Mutating a minibinder against an AraC-type DNA-binding protein

The target, an AraC-type DNA-binding protein from Cytophagales (possibly one domain of it): MEEQKPYLQSDLSLSKLAGQLNTSPHHLSQLLNDRLDQSFFDMLATYRVREAQLLLNDPATAHLKIDEIAERVGYNSTSAFHTAFKRLTNQTPAQFRAKGLGQGA

The starting design, an 85-residue minibinder: SEEYYKQVSELLELMKSGRDEFEELRKEHPGNPDVEEMIEILSLVIIYLKELLKQGVTEEDAKEAKKIVGKAEFASKLAIDLVLN

Computed backbone of the complex, before any changes:
Amino acid sequence: MEEQKPYLQSDLSLSKLAGQLNTSPHHLSQLLNDRLDQSFFDMLATYRVREAQLLLNDPATAHLKIDEIAERVGYNSTSAFHTAFKRLTNQTPAQFRAKGLGQGA
Amino acid sequence: SEEYYKQVSELLELMKSGRDEFEELRKEHPGNPDVEEMIEILSLVIIYLKELLKQGVTEEDAKEAKKIVGKAEFASKLAIDLVLN
């Protein structure tokens, strides 16, 4: 009885959500495109911010200005970089570097 | 349209295999938000592909399915890299 079904319950929840959104493939594809685009941008930003954290604390690159770090990790705009960095780490890049370099990195 | 049906069937098996991979990854990384997000996304893609196969697959459907699966594969690679590194 209980064995039947944690992932069947998950599948039922997803089917229920899909049913609430009208299950036509067209509506599902619209949902998926929006969800995937958002997930892609969030994951890419996470990846870039992690690379920036490494560069900020690496002694070989810790001398670089913040806008040089932003460019190296793929941002065309330092403003966009600061926004992503603060959203994902709750600190500015400068605040993050100041903490990390105090540890001898 | 039998050609397009086969194409979407192959994409379905690819997405099932990808979801299985993330379910194994969840065992090693319980509660990881990128792993949970990918399991949910891949499950939705699987539902979408199954619905296409039920209704008959046009050329336009196959093109859209390939686009969505391509996005899901790229997101999968990013998620795996984030989890392991």

The site was largely helical. The binder's second helix lay against target Pro25, Leu28, Leu32 and Arg35, while its third ran from target Ser29 past Leu36, Phe40 and Met43 to Tyr47 and Arg50. All structures and outcomes here were computed, with no affinity measurement behind them. Every mutation was in the binder, and each variant was built from the running best and compared with it.

The first variant combined Leu52Ile and Leu82Phe. Leu52 had rested on target Pro25, while Leu82 had packed against target Met43, Thr46, Tyr47 and Arg50 and hydrogen-bonded to Arg50 through its own backbone. The pair was predicted to be harmful. Ile52 still met Pro25, but Phe82 lost Met43, Tyr47 and the hydrogen bond, suggesting that the ring fitted poorly.

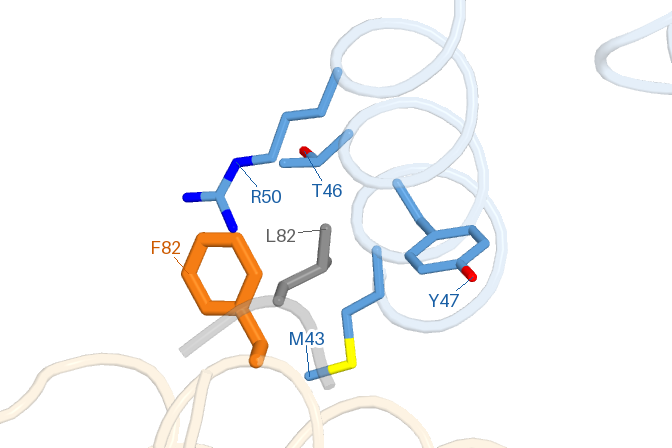
Leu82Phe near target Met43, Thr46, Tyr47 and Arg50, with the old side chain gray, the new one orange and target residues blue. The close-ups each come from a single predicted structure, whose polar contacts are dashed; only those that persist from model to model count as bonds in the text.

Next came Met38Phe, Ile41Met, Tyr48Ile and Phe74Leu. Met38 had contacted target Met43, Ile41 target Arg35 and Leu36, Tyr48 target Pro25, Leu28, Ser29 and Leu32, and Phe74 target Phe40. This set was predicted to be very harmful, and the binder could not be placed reliably. Reshaping so much hydrophobic surface probably spoiled the fit, though no single mutation could be blamed.

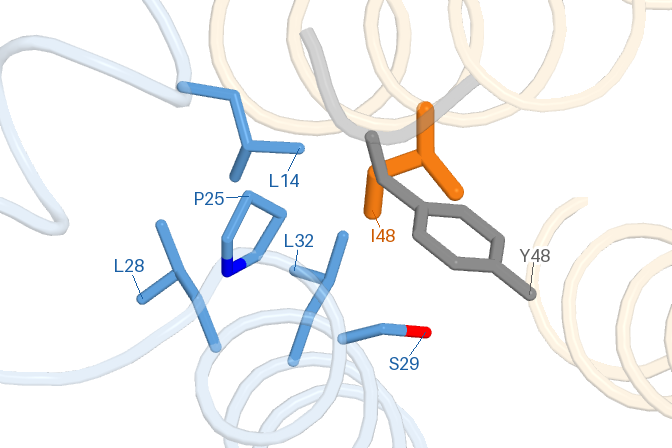
Tyr48Ile beside target Pro25, Leu28, Ser29 and Leu32.

Glu51Asp and Ala72Gly shortened residues that had only grazed the target, Glu51 at Thr23, Pro25 and Leu28, and Ala72 at Leu36. Together they were predicted to be harmful. Asp51 brushed only Leu28, and Gly72 stayed near Leu36. Such faint contacts explained little, but both replacements favor helices less and may have loosened the binder.

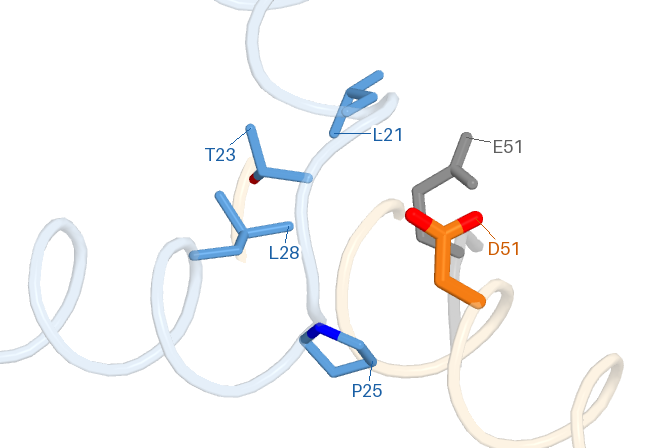
Glu51Asp with target Thr23, Pro25 and Leu28.

Leu44Met replaced a side chain lying on target Leu14 and Leu32. It was predicted to be harmless, with no real gain. Methionine kept both partners, as might be expected of a similarly sized nonpolar residue, and binder Leu78 reached target Tyr47. The starting design remained the running best.

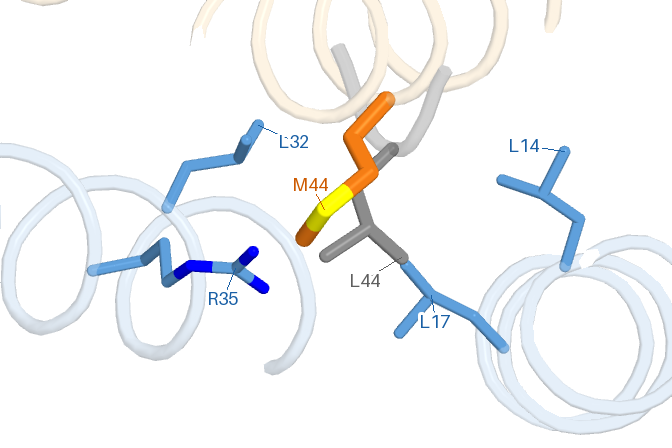
Leu44Met among target Leu14, Leu17, Leu32 and Arg35.

Asp34Tyr came with Glu51Lys. Asp34 had skimmed target Met43, and Glu51 had skimmed target Thr23, Pro25 and Leu28. The combination was predicted to be helpful and became the running best. Tyr34 settled on Met43, which binder Met38 left, and Lys51 packed against Leu28. A ring and lysine's hydrocarbon stem plausibly suited these nonpolar neighbors better than acids had, though their shares were not separated.

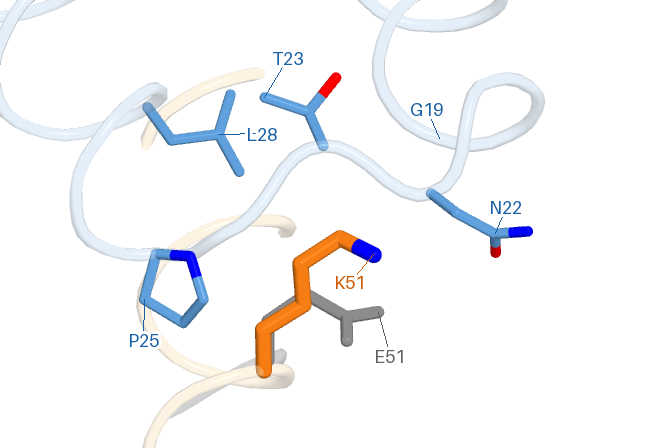
Glu51Lys with target Thr23, Pro25 and Leu28.

Lys51Glu was then paired with Leu82Phe. Lys51 had leaned on target Leu28, and Leu82 on target Met43, Tyr47 and Arg50. The variant was predicted to be severely harmful, and no trustworthy complex emerged. Weakening two distant parts of the interface at once may have been too much.

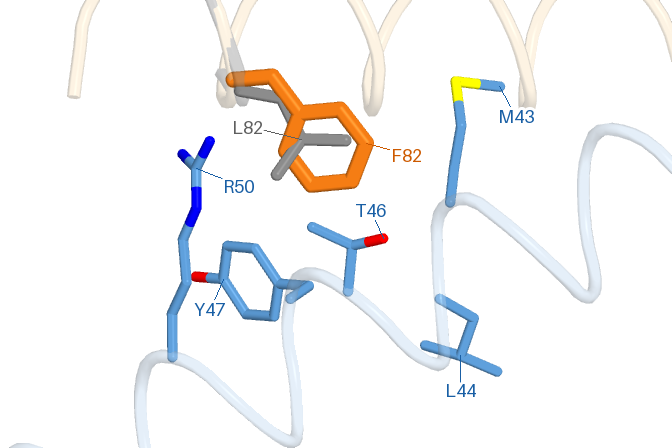
Leu82Phe near target Met43, Tyr47 and Arg50, with the variant laid onto the earlier design's pose.

Tyr34Ser removed the ring that had covered target Met43. The change was predicted to be harmless. Serine hardly reached Met43, and binder Ala72 lost target Leu36, but binder Met38 returned to Met43. The ring thus seemed dispensable, pointing toward Lys51 as the source of the earlier gain. The running best kept Tyr34.

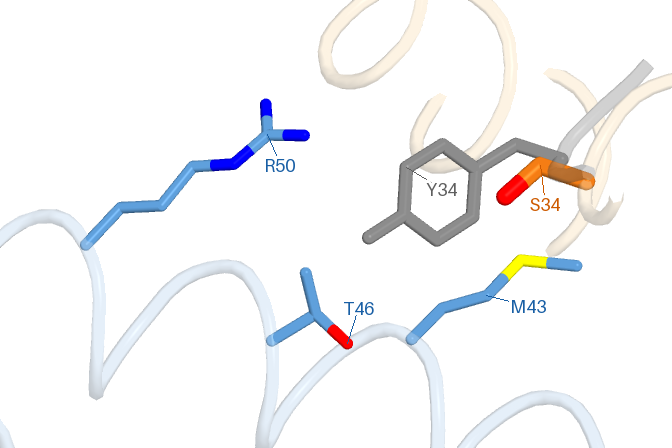
Tyr34Ser with target Met43, Thr46 and Arg50.

Glu40Val and Leu82Lys followed. In the running best, Glu40 had hydrogen-bonded to the backbone of target Leu14 and Ser15, and Leu82 had sat against target Met43, Tyr47 and Arg50. These mutations were predicted to be strongly harmful. Val40 touched target Asp11 but could not make glutamate's bonds, while Lys82 packed only on target Thr46 and brought a positive charge close to Arg50. Lost bonds, lost packing and repulsion could all have contributed.

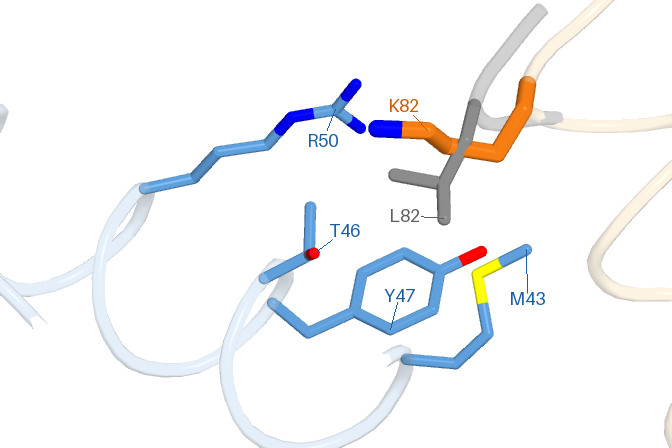
Leu82Lys with target Met43, Thr46, Tyr47 and Arg50.

Another variant carried Glu37Trp, Glu40Asp, Leu44Tyr and Ile47Gln. Glu37 had formed a salt bridge with target Arg35 and a hydrogen bond with target Ser39, and Glu40 had bonded to the target backbone. Leu44 had touched target Ser15 and Leu32, and Ile47 target Ser15 and Gly19. The set was predicted to be very harmful. Trp37 kept a bond to Ser39 but lost the salt bridge, Asp40 lost the backbone bonds, Tyr44 traded Leu32 for target Ala18 and a bond to Ser15's backbone, and Gln47 found no lasting partner. Losing both glutamates' interactions was a plausible, unisolated cause.

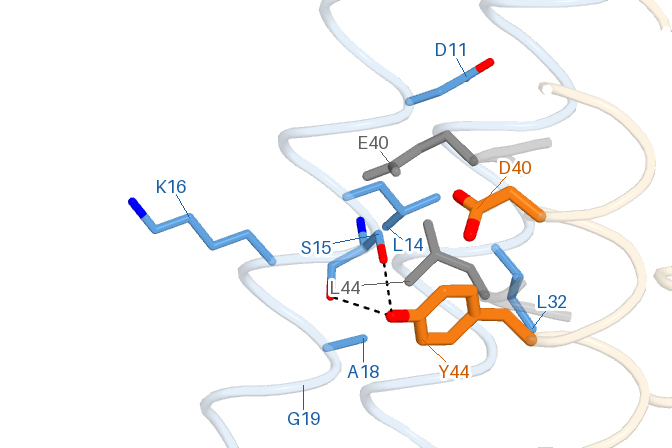
Leu44Tyr and Glu40Asp near target Asp11, Leu14, Ser15, Ala18 and Leu32.

Tyr34His put a smaller ring where tyrosine had met target Met43. It was predicted to be harmless but was not adopted. His34 moved to target Thr46, while binder Glu37 lost its bond to target Ser39 and binder Ala79 left Met43. As with serine, position 34 appeared undemanding.

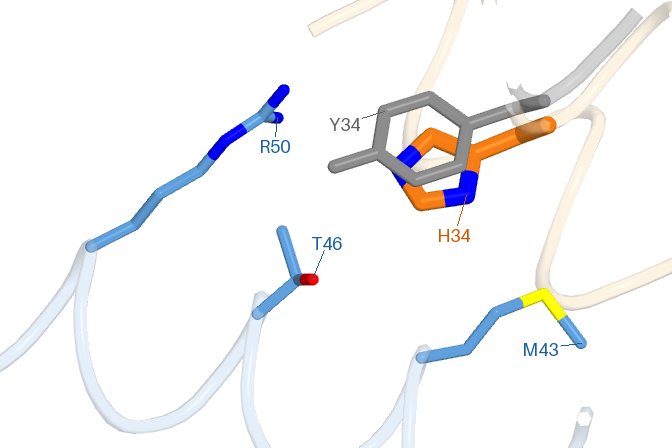
Tyr34His with target Met43, Thr46 and Arg50.

Leu82Phe was also tried alone, replacing the leucine against target Met43, Tyr47 and Arg50. By itself it was predicted to be harmful. Phe82 touched Met43, Tyr47 and target Thr46, but lost Arg50 and the backbone hydrogen bond, perhaps because its bulk displaced the helix end. The penalty was smaller than with Lys51Glu added, which supported a role for binder Lys51.

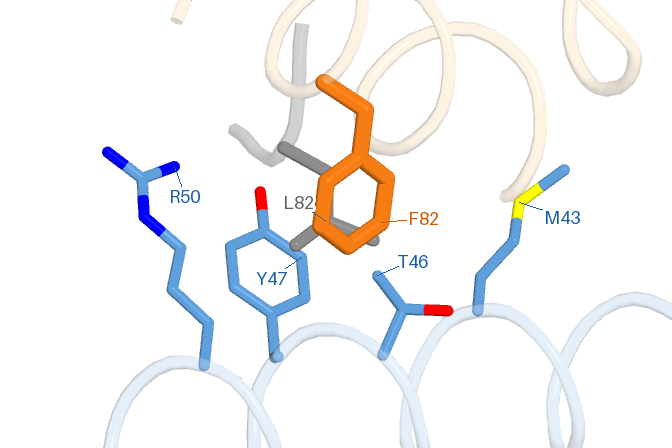
Leu82Phe with target Met43, Thr46, Tyr47 and Arg50.

Leu44His, Val45Ser, Ala79Ser and Leu82Phe were made together. Leu44 and Val45 had shared target Leu32, Ala79 had touched target Met43, and Leu82 had met target Met43, Tyr47 and Arg50. The result was predicted to be harmful. His44 and both serines made only glancing contact, and binder Lys51 left target Leu28. Phe82 packed broadly but again lacked the backbone bond. Since it was harmful alone, the cost of the polar replacements remained uncertain.

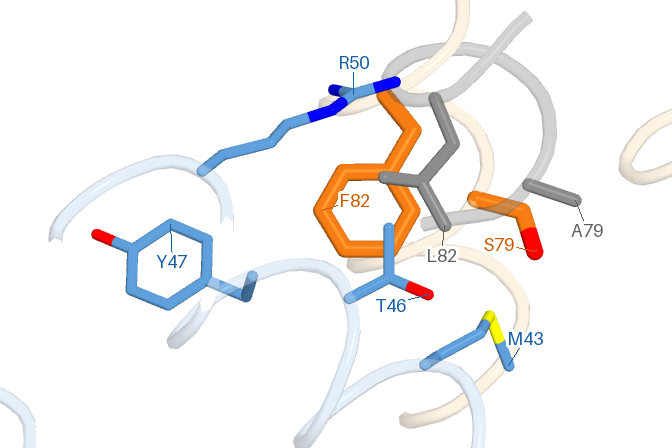
Leu82Phe and Ala79Ser near target Met43, Thr46, Tyr47 and Arg50.

Leu44Glu and Ile47Ala altered two neighbors of target Ser15, Leu44 having also touched target Leu32 and Ile47 target Gly19. The pair was predicted to be harmless, leaving the running best unchanged. Glu44 packed on target Leu14 and Ser15 and bonded to the latter's backbone, while Ala47 made no stable contact. Neither position seemed to need a large hydrophobic residue.

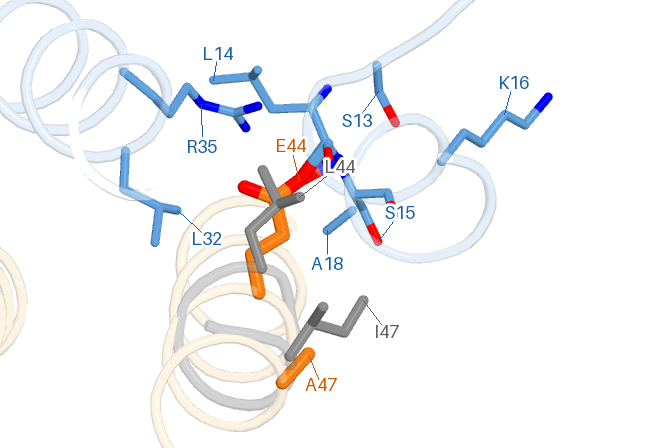
Leu44Glu and Ile47Ala near target Leu14, Ser15 and Leu32.

Glu64Lys reversed the charge of a residue that had rested on target Ser29 and hydrogen-bonded to target Asn33. The reversal was predicted to be harmless, though it was not kept. Lys64 gave up both and merely brushed target His26, so those polar contacts probably contributed little.

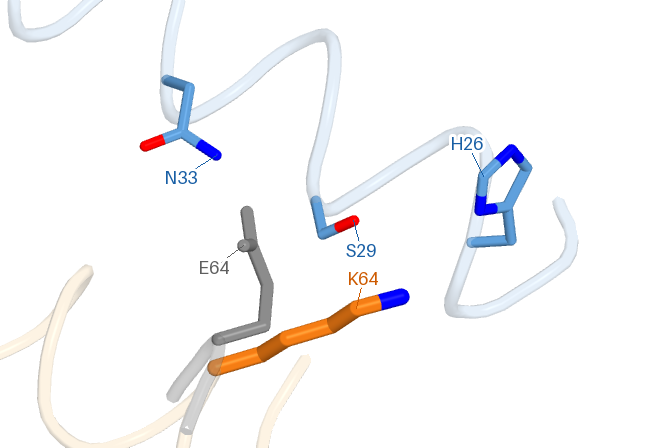
Glu64Lys with target His26, Ser29 and Asn33.

Ala75Leu enlarged a residue that had scarcely reached target Leu36 and Met43. This mutation was predicted to be helpful and gave a new running best. Leu75 packed against target Ser39, Phe40 and Met43, and binder Glu37 also met Met43, although binder Ala72 lost Leu36. Leucine likely filled a mostly nonpolar gap that alanine had left open.

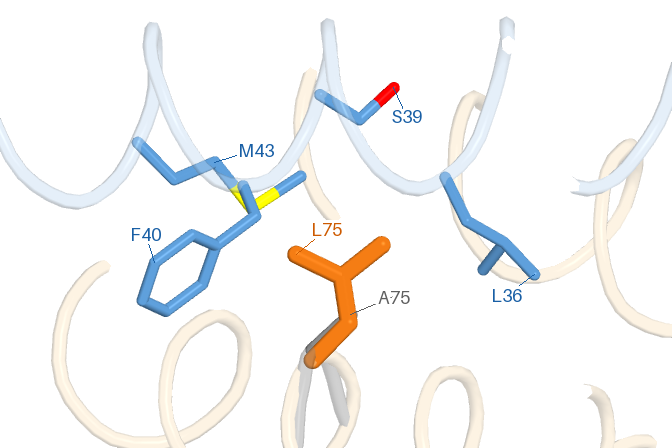
Ala75Leu with target Leu36, Ser39, Phe40 and Met43.

Asn85Gln lengthened the binder's terminal residue, which had held no consistent contact with the target. It was predicted to be harmless, without a clear benefit, and was not retained. Gln85 nevertheless packed on target Tyr47 and Arg50 and hydrogen-bonded to target Glu51. The contacts did not explain the lack of gain.

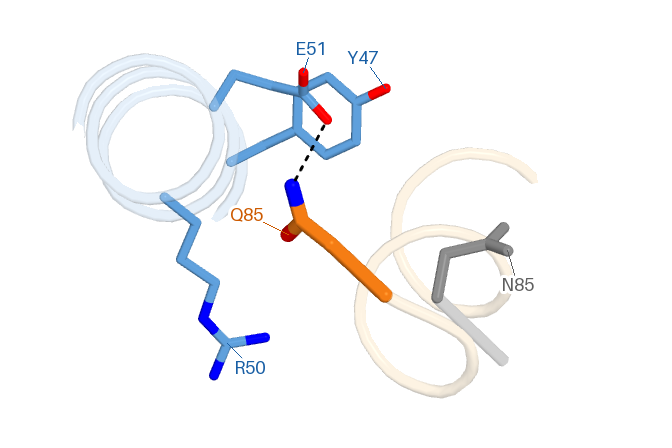
Asn85Gln with target Tyr47, Arg50 and Glu51.

Leu44Lys, Ile47Pro, Leu82Val and Asn85Gln arrived together. Leu44 had contacted target Leu14, Ser15 and Leu32, Ile47 target Ser15 and Gly19, and Leu82 target Met43, Thr46, Tyr47 and Arg50, while Asn85 had lacked a partner. The combination was predicted to be helpful and became the running best. Val82 kept Met43, Tyr47 and the backbone bond to Arg50. Gln85 packed on Tyr47 and Arg50 and bonded to target Glu51 and, newly, to Tyr47's backbone. Elsewhere, binder Asp81 reached Tyr47, binder Lys51 reached target Pro25, and binder Glu40 exchanged its bonds to Leu14 and Ser15 for a salt bridge with target Arg35. The smaller valine may have let the terminus settle closer. Lys44 sat near the like-charged Arg35 and Pro47 had no firm contact, so both may have been passengers.

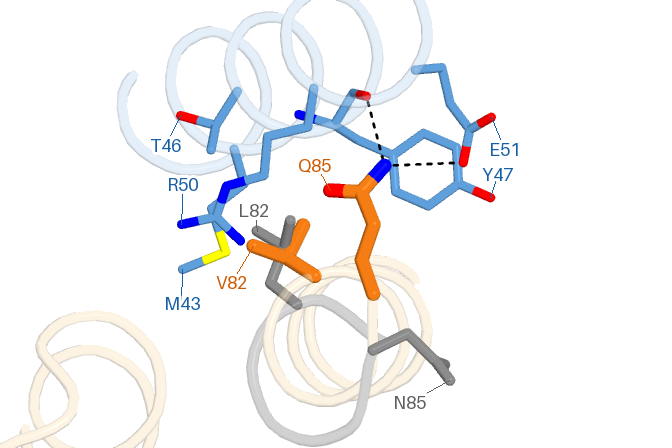
Leu82Val and Asn85Gln with target Met43, Tyr47, Arg50 and Glu51.

Glu37Asp was combined with Leu75Tyr. Glu37 had engaged target Arg35, Ser39 and Met43, and Leu75 had nestled against target Ser39, Phe40 and Met43. The pair was predicted to be highly harmful. Asp37 preserved the salt bridge and hydrogen bond but lost Met43. Tyr75 lost Phe40, binder Leu78 left target Leu44, and binder Ala79 left Met43. Tyrosine may have been too large for the gap, though the shorter acid could have shared the blame.

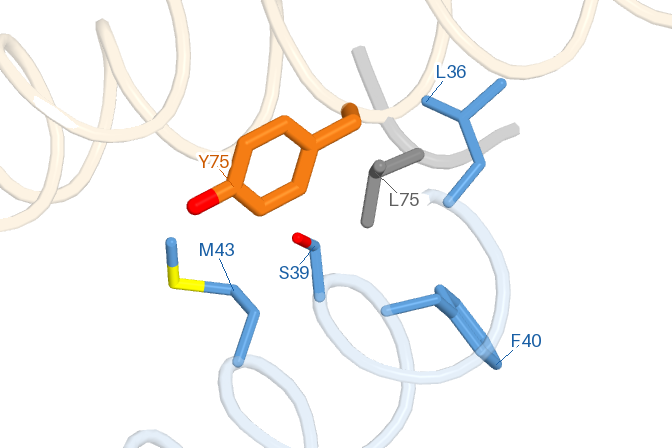
Leu75Tyr with target Leu36, Ser39, Phe40 and Met43.

Gln85Asn shortened the residue that had lain on target Tyr47 and Arg50 and bonded to target Glu51 and Tyr47's backbone. This reversion was predicted to be very harmful. Asn85 only grazed Arg50, apparently too short to make either bond. Glutamine had added nothing evident in the earlier design, so its value seemed to depend on the accompanying mutations, perhaps nearby Val82.

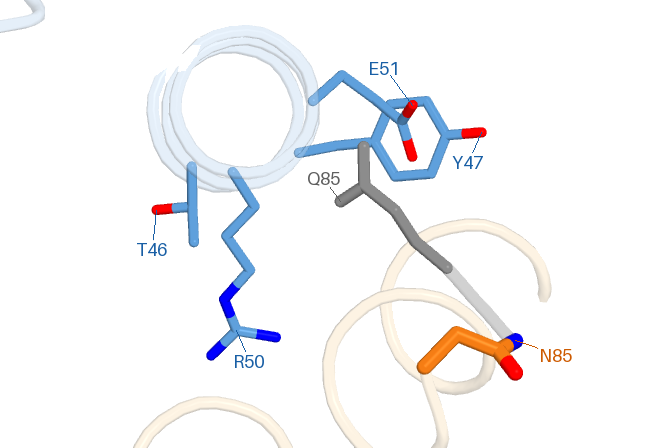
Gln85Asn with target Tyr47, Arg50 and Glu51.

The overall best design carried Asp34Tyr, Leu44Lys, Ile47Pro, Glu51Lys, Ala75Leu, Leu82Val and Asn85Gln. It was predicted to bind far better than the start, with a confidently modelled interface.

Its sequence: SEEYYKQVSELLELMKSGRDEFEELRKEHPGNPYVEEMIEILSKVIPYLKKLLKQGVTEEDAKEAKKIVGKAEFLSKLAIDVVLQ

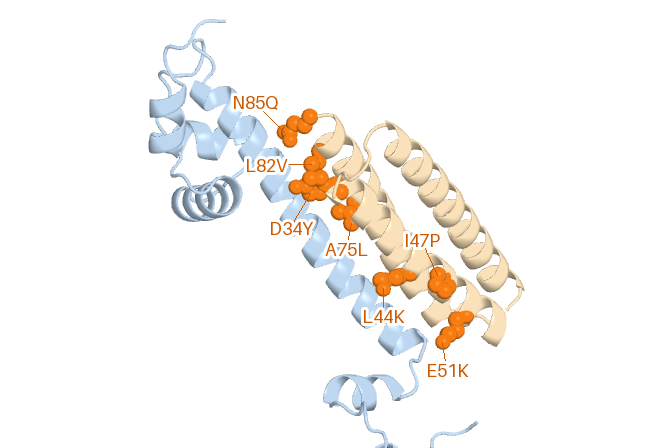
The final complex, with the target pale blue, the binder pale orange and side chains that differ from the start as orange spheres.

The predictions favored close nonpolar packing on target Phe40, Met43 and Tyr47. The clearest preferences were leucine at binder position 75, a modest aliphatic residue at 82 that preserved the backbone bond to target Arg50, and, in the final context, glutamine at 85 to reach target Tyr47 and Glu51. Less directly, they favored lysine at binder position 51 beside target Pro25 and Leu28, and glutamates at 37 and 40 facing target Arg35. Binder Ile41, Val45, Tyr48, Ile68, Phe74 and Leu78 supplied further hydrophobic packing, and binder Lys71 paired with target Asp37, though none was tested alone. Binder positions 34, 44, 47 and 64 appeared tolerant.

The predictions argued against phenylalanine at binder position 82 and against shortening Gln85 in the final design. On the weaker evidence of combined mutations, they also disfavored lysine at 82, tyrosine at 75, acids at 51, replacing the glutamates at 37 and 40, and reshaping several hydrophobic contacts at once.